# Side-chain swaps in a minibinder against an Anaerobacillus phosphotransferase domain

A binder at this site has to satisfy several kinds of chemistry at once. The target's helical surface sets leucines, which are best shielded from water, beside asparagine and glutamine side chains, which need hydrogen-bond partners when they are covered. Charged residues lie around them, in both helices and loops.

The target is the sporulation initiation phosphotransferase B C-terminal domain-containing protein from Anaerobacillus, and the binder is a helical minibinder of 73 residues. All structures and binding changes described here come from computational prediction, with nothing measured at the bench.

Target sequence: MKEDWNILQILRHSRHDWLNFVQLIKGNLALKKYDRIEEIIQEIVNQTQQESKLSNLHIPQLASELLVFNWEKNNLFQLEFEVLGPTKNLEAFEETLLHWFLDLANLLNTSCQQFAENHLLITIEVFDEDSLRINFDFHGFLLEVNTIKKFVENESSRNEQMELVEFYINNEEFYLVLKLM

Starting binder sequence: PSELELIKDALFEILKRNQFEPEDLKEPLVLQMVALLIVQELFDDDLSDEEFEEDIEYVVDVIKRNYDKIFNQ

The predicted pose of the binder on its target:
């Protein structure tokens, strides 16, 4: 990442996002695409709910990285996240989660084909107070996969706090499930 | 790639992502919204509000002038 974000830059990006939603709704209204408008409104509601859930997990460094990711110009993929399960304090897991996200995001940025539709979904799934799962689900086009394979293999064997549940990668898809305890 | 090629690539991506057809651009509000998104993707973030509006009008004009070239090849 990333230079420090000052509050005016954050507010400007947030304002632009709201204006884009409003303009998208106005365009579809002019075309009388009412079903599409309903879908857009539901997407806004869902996104807002996921941002609230993320903010309540007591992992402010990771939450900040996820919330501003799509405002950064240098990334070659779009990020979406979701939070499943009850609201819990995940402070004990933050350092590990942040390390995995930052390093994987950097590797994806070096491996993605520029100008392709590259998308990463991160799912934080909370089960109970002592464990969680984090899923990384990438779709797009990867010019190189071996660096990511080596990273996953090396990092999963080094951390006793985590278990590699599932890992699959090819040139169009990357899927990783980690369980942390 | 040329500026027109960059605008064309962004235009096709935005139309696909937002489920618009080329003929929807005949509606002025849709064209302006698409141009706004192109400006945000391709142009400088540090623009004044006036410069931002000028870039949107520029992209609107580029799409209008090149519509047949973009869609009827």
């Amino acid at each position: 990442m990333k230079e420090d974000w000052n509050i005016l830059q954050i507010l400007r990006h947030s304002r632009h996002d709201w204006l884009n939603f409003v303009q998208l709704i106005k365009g579809n209204l002019a075309l009388k695409k009412y079903d599409r408008i309903e879908e857009i409104i539901q997407e806004i509601v869902n996104q807002t709910q996921q941002e609230s859930k993320l903010s309540n997990l007591h992992i402010p460094q990771l939450a900040s990285e996820l919330l501003v990711f799509n405002w950064e110009k240098n990334n070659l993929f779009q990020l979406e996240f979701e939070v499943l399960g009850p609201t819990k304090n995940l402070e004990a897991f933050e350092e590990t989660l942040l390390h995995w996200f930052l390093d994987l995001a950097n590797l994806l940025n070096t491996s993605c084909q520029q100008f392709a539709e590259n998308h990463l979904l991160i799912t934080i799934e909370v089960f109970d107070e002592d464990s969680l799962r984090i899923n990384f689900d990438f779709h797009g086009f990867l010019l190189e996969v071996n660096t990511i394979k080596k990273f996953v293999e090396n990092e999963s064997s080094r951390n006793e706090q985590m278990e590699l549940v599932e890992f699959y990668i090819n040139n169009e898809e990357f899927y990783l499930v980690l369980k942390l305890m | 790639p040329s500026e027109l090629e960059l605008i064309k690539d962004a235009l096709f991506e935005i139309l696909k992502r937002n489920q618009f057809e080329p003929e929807d651009l005949k509606e002025p509000l849709v064209l302006q919204m698409v141009a706004l998104l192109i400006v945000q993707e391709l142009f400088d973030d540090d623009l004044s509000d006036e410069e931002f509006e000028e870039d949107i009008e520029y992209v609107v004009d580029v799409i209008k002038r090149n519509y047949d070239k973009i869609f009827n090849q």

Each mutant is made from the running best, initially the starting binder, and is judged against it.

## Leucine 37 to glutamine

Swapping leucine 37 to glutamine, in the binder's third helix, is predicted to boost binding. Leu37 rests against the target's Asn20, whereas the glutamine only grazes it. The binder's Leu36 takes over that packing, and its Leu47 gains a backbone hydrogen bond to target Arg12. Since the new side chain does little directly, the benefit may come from how its neighbours settle. This mutant becomes the running best.

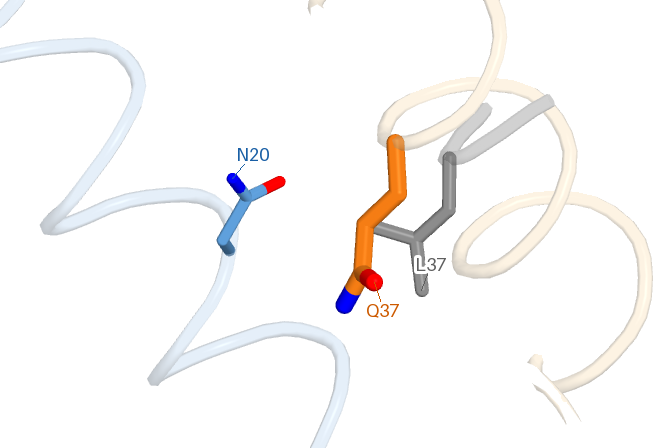
Leucine 37 to glutamine beside target Asn20, with the old side chain in gray, the new one in orange and the target in blue. Throughout, dashed lines are the polar contacts of just the one model drawn; the discussion ignores those that don't recur across predictions.

## Leucine 6 to isoleucine

Changing leucine 6 to isoleucine, in the first helix, leaves predicted binding about the same. Neither isomer makes a steady contact with the target in this background, so moving the branch point has little to act on. Leu6 stays.

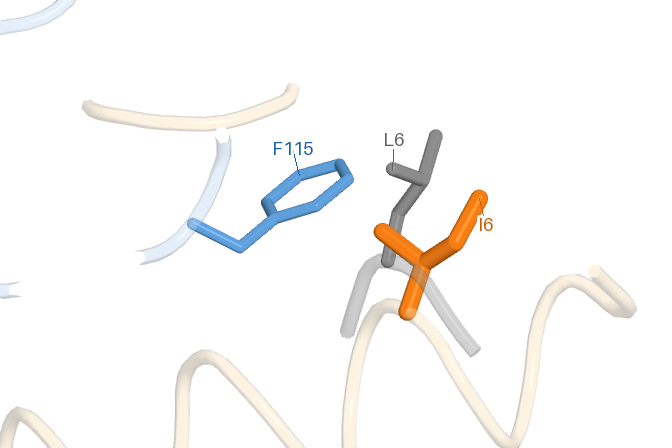
Leucine 6 to isoleucine, shown with the target's Phe115.

## Aspartate 46 to threonine

The loop swap of aspartate 46 to threonine is predicted to be neutral. Asp46 brushes the target's Gln9 and Arg12, and threonine brushes only Arg12. An acid near an arginine can look important, but this loose encounter apparently contributes little. The running best is unchanged.

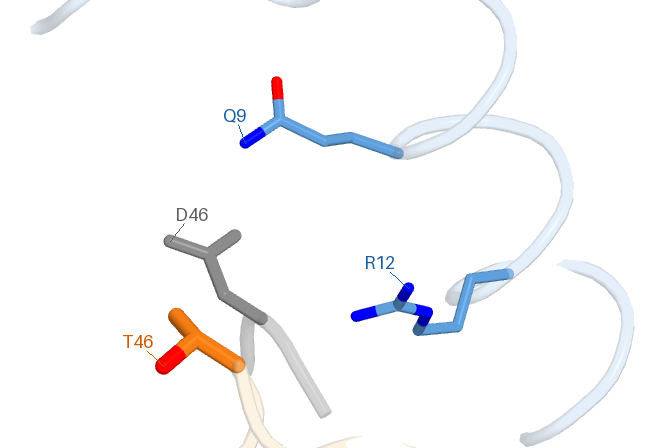
Aspartate 46 to threonine, with target Gln9 and Arg12.

## Glutamate 13 to arginine and leucine 36 to glutamine

Together, glutamate 13 to arginine in the first helix and leucine 36 to glutamine in the third give a predicted gain. Glu13 has no steady partner, and in the starting design it lies near the like charge of target Glu117. Arginine lies against that glutamate and forms a salt bridge with it.

At binder position 36, leucine merely covers the target's Asn20, while glutamine hydrogen-bonds to both Asn20 and Gln23. An amide can donate and accept, which suits these amide partners. The binder's Gln19 loses a backbone hydrogen bond to target Lys33 along the way. Both swaps make chemical sense, but their contributions cannot be separated, and both are carried forward.

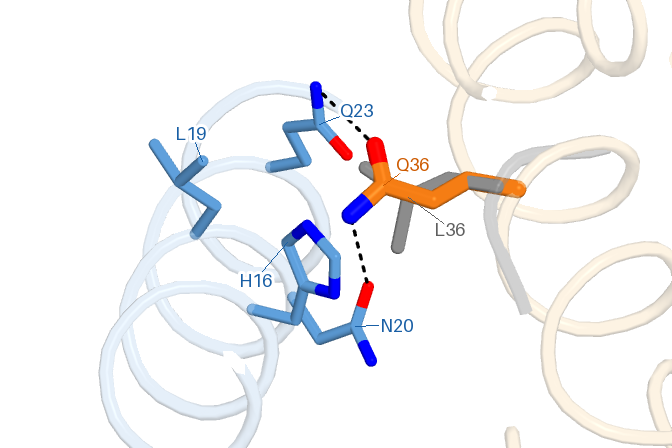
Leucine 36 to glutamine among the target's His16, Leu19, Asn20 and Gln23.

## Aspartate 9 to methionine and phenylalanine 52 to glutamine

The mutant combining aspartate 9 to methionine and phenylalanine 52 to glutamine is expected to be a stronger binder. In the first helix, Asp9 has no lasting contact, whereas methionine reaches the target's Phe115, a good match for a flexible, nonpolar side chain. In the fourth helix, Phe52 leans on target His16, and glutamine gives that up.

The binder also loses the salt bridge from Arg13 to target Glu117, the packing of Leu29 against target Lys26 and the backbone bond from Leu47 to target Arg12. The new hydrophobic contact may outweigh all this, although neither swap is tested alone. The pair joins the running best.

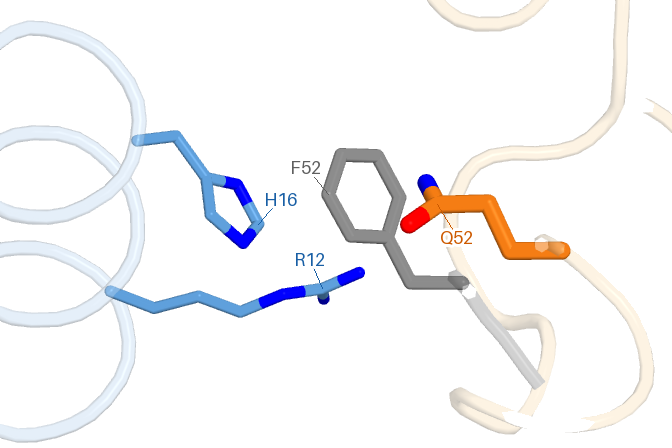
Phenylalanine 52 to glutamine, with target Arg12 and His16.

## Glutamine 19 to aspartate and aspartate 44 to tyrosine

Pairing two loop swaps, glutamine 19 to aspartate and aspartate 44 to tyrosine, is predicted to diminish binding. Gln19 lies along the target's Arg36. The shorter aspartate loses this contact despite its complementary charge, and only skims target Lys33. Binder position 44 hardly engages target Lys73 with either side chain.

The binder's Arg13 salt bridge and Leu47 backbone bond return, but do not rescue the mutant. Lost packing against Arg36 is a plausible cause, though the tyrosine may share the blame. Neither swap is kept.

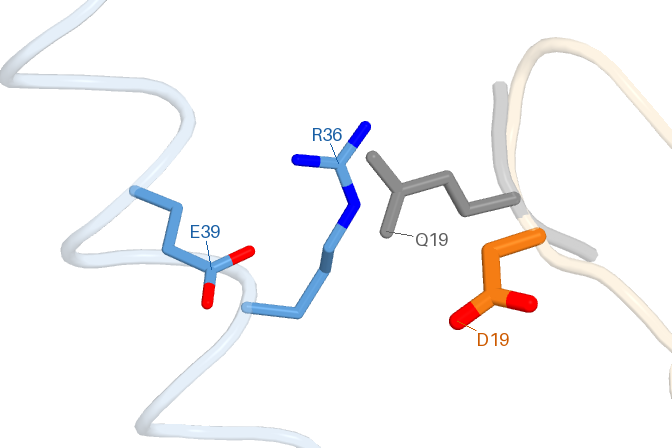
Glutamine 19 to aspartate, with the target's Arg36 and Glu39.

## Methionine 33 to leucine

Swapping methionine 33 to leucine, in the third helix, makes no appreciable difference to predicted binding. Both side chains sit against the target's Gln23 and Leu24, so one nonpolar residue seems to stand in for the other. The running best retains methionine.

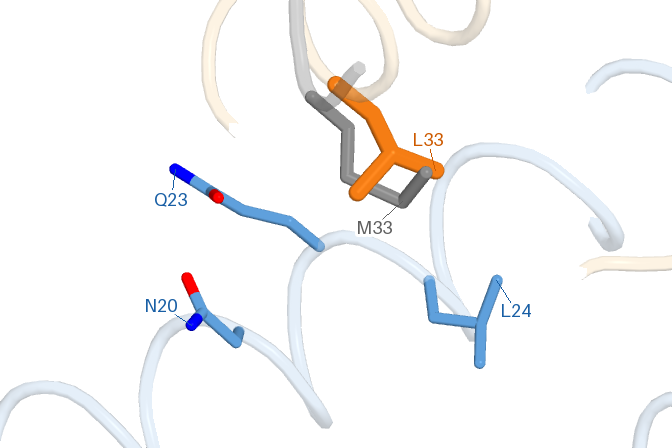
Methionine 33 to leucine, with target Asn20, Gln23 and Leu24.

## Aspartate 24 to tryptophan

Changing aspartate 24 to tryptophan, in the second helix, brings a large predicted loss. Asp24 fits against the target's Leu31 and forms a salt bridge with its Lys33. With tryptophan, the binder cannot be placed reliably on the target, so there are no new contacts to interpret. Removing the charge, adding a bulky ring, or both could be responsible. Asp24 stays.

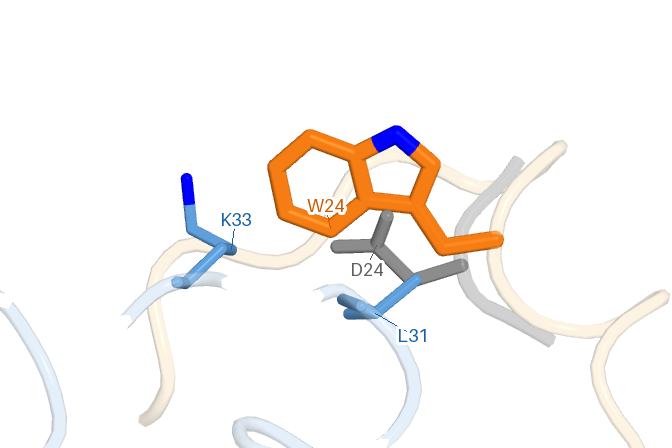
Aspartate 24 to tryptophan, with target Leu31 and Lys33.

## Glutamine 19 to glycine

With the loop swap of glutamine 19 to glycine, the design is expected to be a weaker binder. Glycine makes a backbone hydrogen bond to the target's Lys33 but has no side chain to lay against its Arg36. Elsewhere, binder Asp49 gains salt bridges to target Arg12 and Arg15, and binder Leu47 regains its backbone bond.

These additions evidently do not compensate. As with aspartate, the result points to the Arg36 packing, and glycine may also loosen the loop. The swap is dropped.

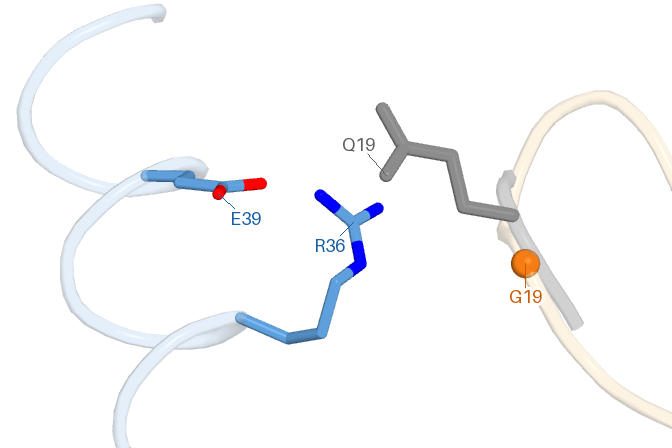
Glutamine 19 to glycine, shown with target Arg36 and Glu39.

## Glutamate 41 to glutamine

Predicted binding holds level on changing glutamate 41 to glutamine in the third helix. Glu41 has only a glancing contact with the target's Lys73, and glutamine has no steady one, so the charge appears dispensable. Binder Leu29 recovers its contact with target Lys26 without evident benefit. The swap is not kept.

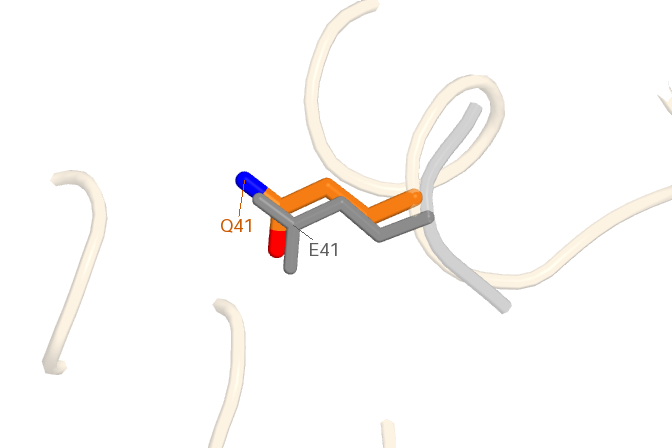
Glutamate 41 to glutamine, with no target residue near enough to draw.

## Glutamine 19 to tyrosine

Swapping glutamine 19 to tyrosine gives neither a predicted gain nor a loss. Tyrosine lies against the target's Arg36 as glutamine does. Taken with aspartate and glycine, this suggests that the loop position needs enough reach to meet the arginine, with either an amide or a ring. Gln19 remains.

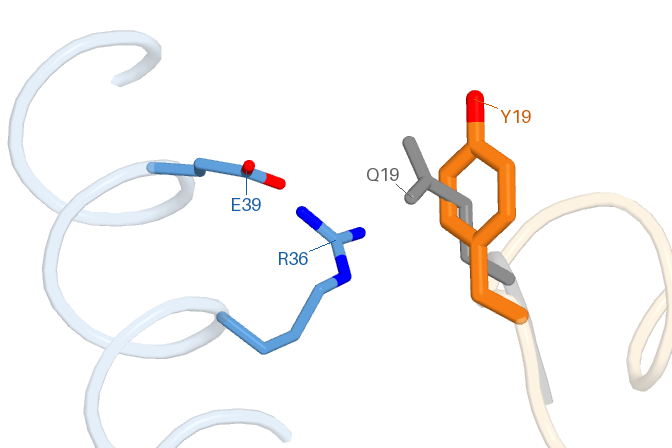
Glutamine 19 to tyrosine, alongside target Arg36 and Glu39.

## Methionine 33 to alanine

Trimming methionine 33 to alanine is predicted to boost binding. Alanine keeps the contact with the target's Gln23 and gives up the one with its Leu24. Meanwhile, binder Leu29 settles against target Lys26, and the backbone bond from binder Leu47 to target Arg12 returns.

The third helix may seat a little differently with alanine, which also favors helical structure. However, each recovered contact has appeared in mutants that did not improve, so the contacts explain this only partly. This mutant becomes the running best.

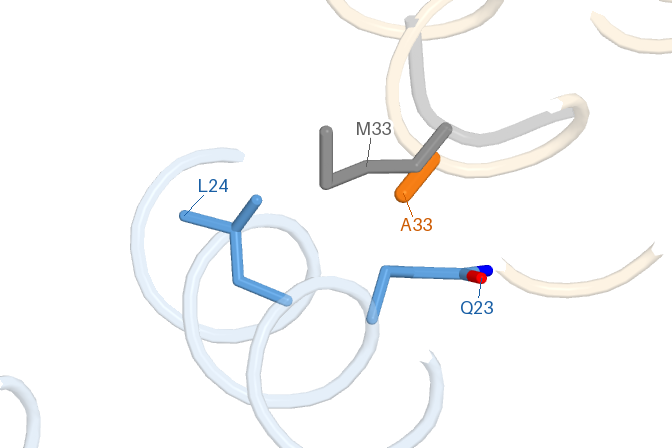
Methionine 33 to alanine, with target Gln23 and Leu24.

## Valine 39 to arginine

Changing valine 39 to arginine, in the third helix, has little predicted effect. Valine scarcely reaches the target's Lys73, and arginine finds no stable partner. Nearby, binder Gln36 loses its hydrogen bond to target Asn20 and gains packing against target Gln23, perhaps an even trade. Val39 stays.

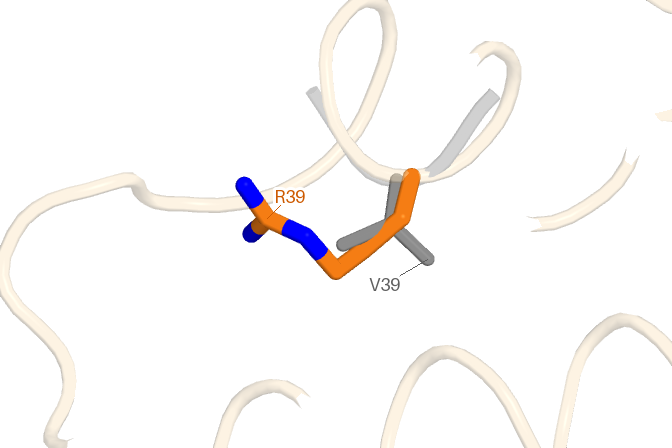
Valine 39 to arginine, with no target residue close enough to show.

## Alanine 33 to phenylalanine and glutamine 52 to aspartate

The double swap of alanine 33 to phenylalanine and glutamine 52 to aspartate is expected to bind about as well as the running best. Phenylalanine touches the target's Leu24 as well as Gln23, while aspartate loses the faint contact of Gln52 with target His16. Target Lys73 exchanges backbone hydrogen bonds with binder Gln40 and Phe43 for a salt bridge with binder Asp44.

The swaps could be offsetting each other, but a ring can evidently be accommodated at position 33, which argues against a simple rule that smaller is better. Neither is carried forward.

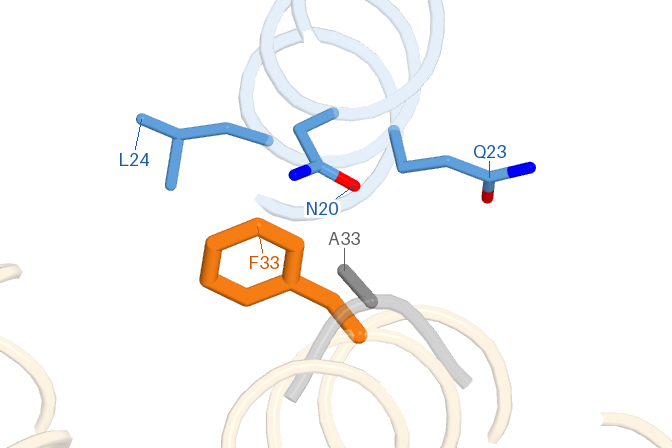
Alanine 33 to phenylalanine, with the target's Asn20, Gln23 and Leu24.

## Leucine 42 to isoleucine

Swapping leucine 42 to isoleucine, in the third helix, leaves the prediction essentially unchanged. Leucine's marginal contact with target Lys73 disappears, as do that lysine's backbone bond with binder Gln40 and its packing with binder Asp45. This part of the interface seems tolerant of rearrangement. Leu42 is retained.

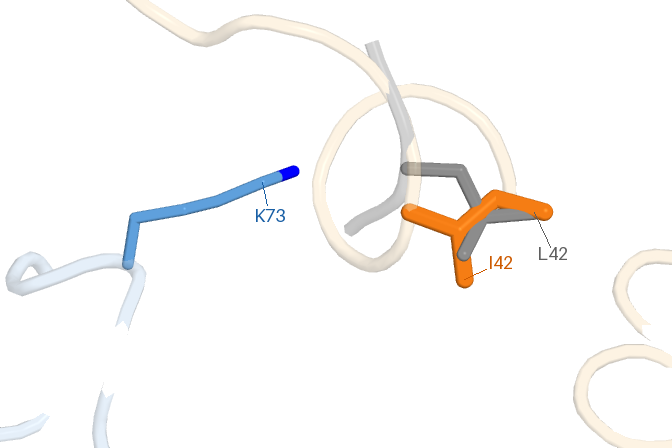
Leucine 42 to isoleucine, with target Lys73.

## Phenylalanine 20 to methionine and alanine 33 to asparagine

Combining phenylalanine 20 to methionine with alanine 33 to asparagine is predicted to diminish binding sharply. From its loop, Phe20 spreads across the target's Leu24, Asn28 and Leu31. Methionine only grazes the first two and loses Leu31. Asparagine keeps alanine's contact with target Gln23, while binder Leu29 comes away from target Lys26.

Losing the broad, rigid ring is the likeliest explanation, but asparagine is a poor helix former and may contribute. Both swaps are discarded.

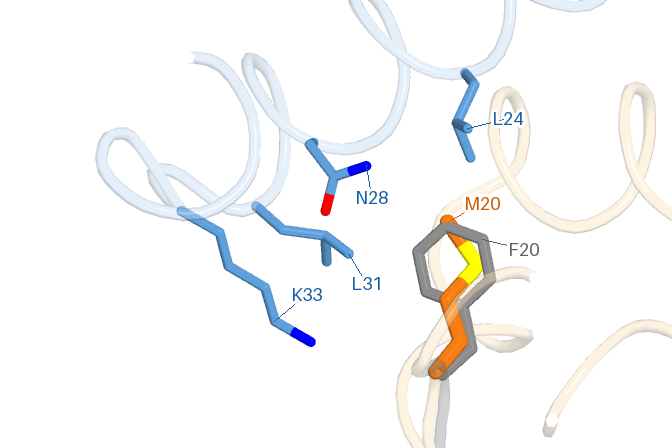
Phenylalanine 20 to methionine, with target Leu24, Asn28, Leu31 and Lys33.

## Glutamine 40 to asparagine

Shortening glutamine 40 to asparagine, in the third helix, is predicted to be neutral. The backbone bond to target Lys73 survives, but the hydrogen bond to target Asn20 goes. Binder Gln36 also loses its bond to Asn20, while gaining packing against target Gln23. Hydrogen bonds to Asn20 therefore seem less critical than the structure suggests. Gln40 stays.

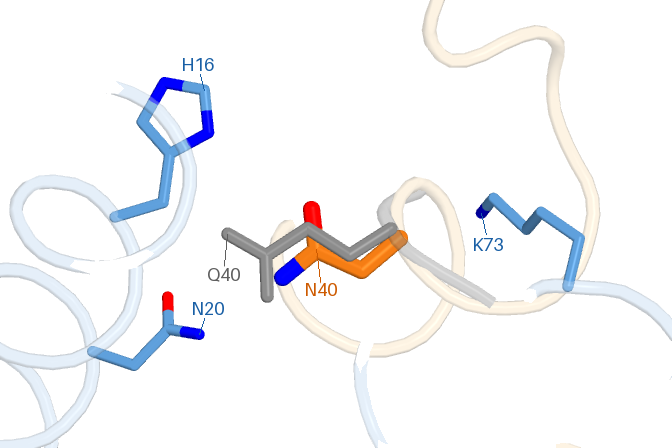
Glutamine 40 to asparagine, with target His16, Asn20 and Lys73.

## The resulting design

The best design overall is the methionine 33 to alanine mutant, which also carries Met9, Arg13, Gln36, Gln37 and Gln52. It is expected to be a far stronger binder than the starting design, and its interface is modelled with confidence.

Final binder sequence: PSELELIKMALFRILKRNQFEPEDLKEPLVLQAVAQQIVQELFDDDLSDEEQEEDIEYVVDVIKRNYDKIFNQ

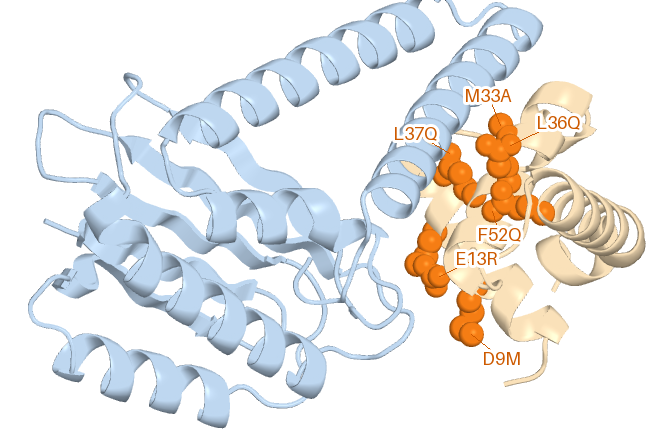
The whole final complex, with the target in pale blue, the binder in pale orange and the side chains that differ from the start as orange spheres.

## What this target wants from a binder

The predictions most clearly favor keeping the binder's grip around target Leu31. That means an aromatic ring at binder position 20 across target Leu24, Asn28 and Leu31, a small acid at position 24 for target Lys33, and a side chain at position 19 long enough to lie against target Arg36. The binder's Glu27 and Val30 also cover Leu31, though neither was varied.

On the first helix, they favor a nonpolar residue at position 9 for target Phe115 and a positive charge at position 13, which joins binder Arg17 in pairing with target Glu117 in the final complex. On the third helix, they favor alanine at 33, glutamine over leucine at 37, and an amide at 36 facing target Asn20 and Gln23. The preferences at 9, 13 and 36 rest on paired swaps, as does glutamine at 52. Binder positions 6, 39 to 42 and 46 tolerate the swaps tried.

The predictions argue against a short side chain or glycine at binder position 19, a bulky neutral residue at 24 and, probably, removal of the ring at 20. Where packing against target Arg36 is lost, extra salt bridges elsewhere do not restore predicted binding.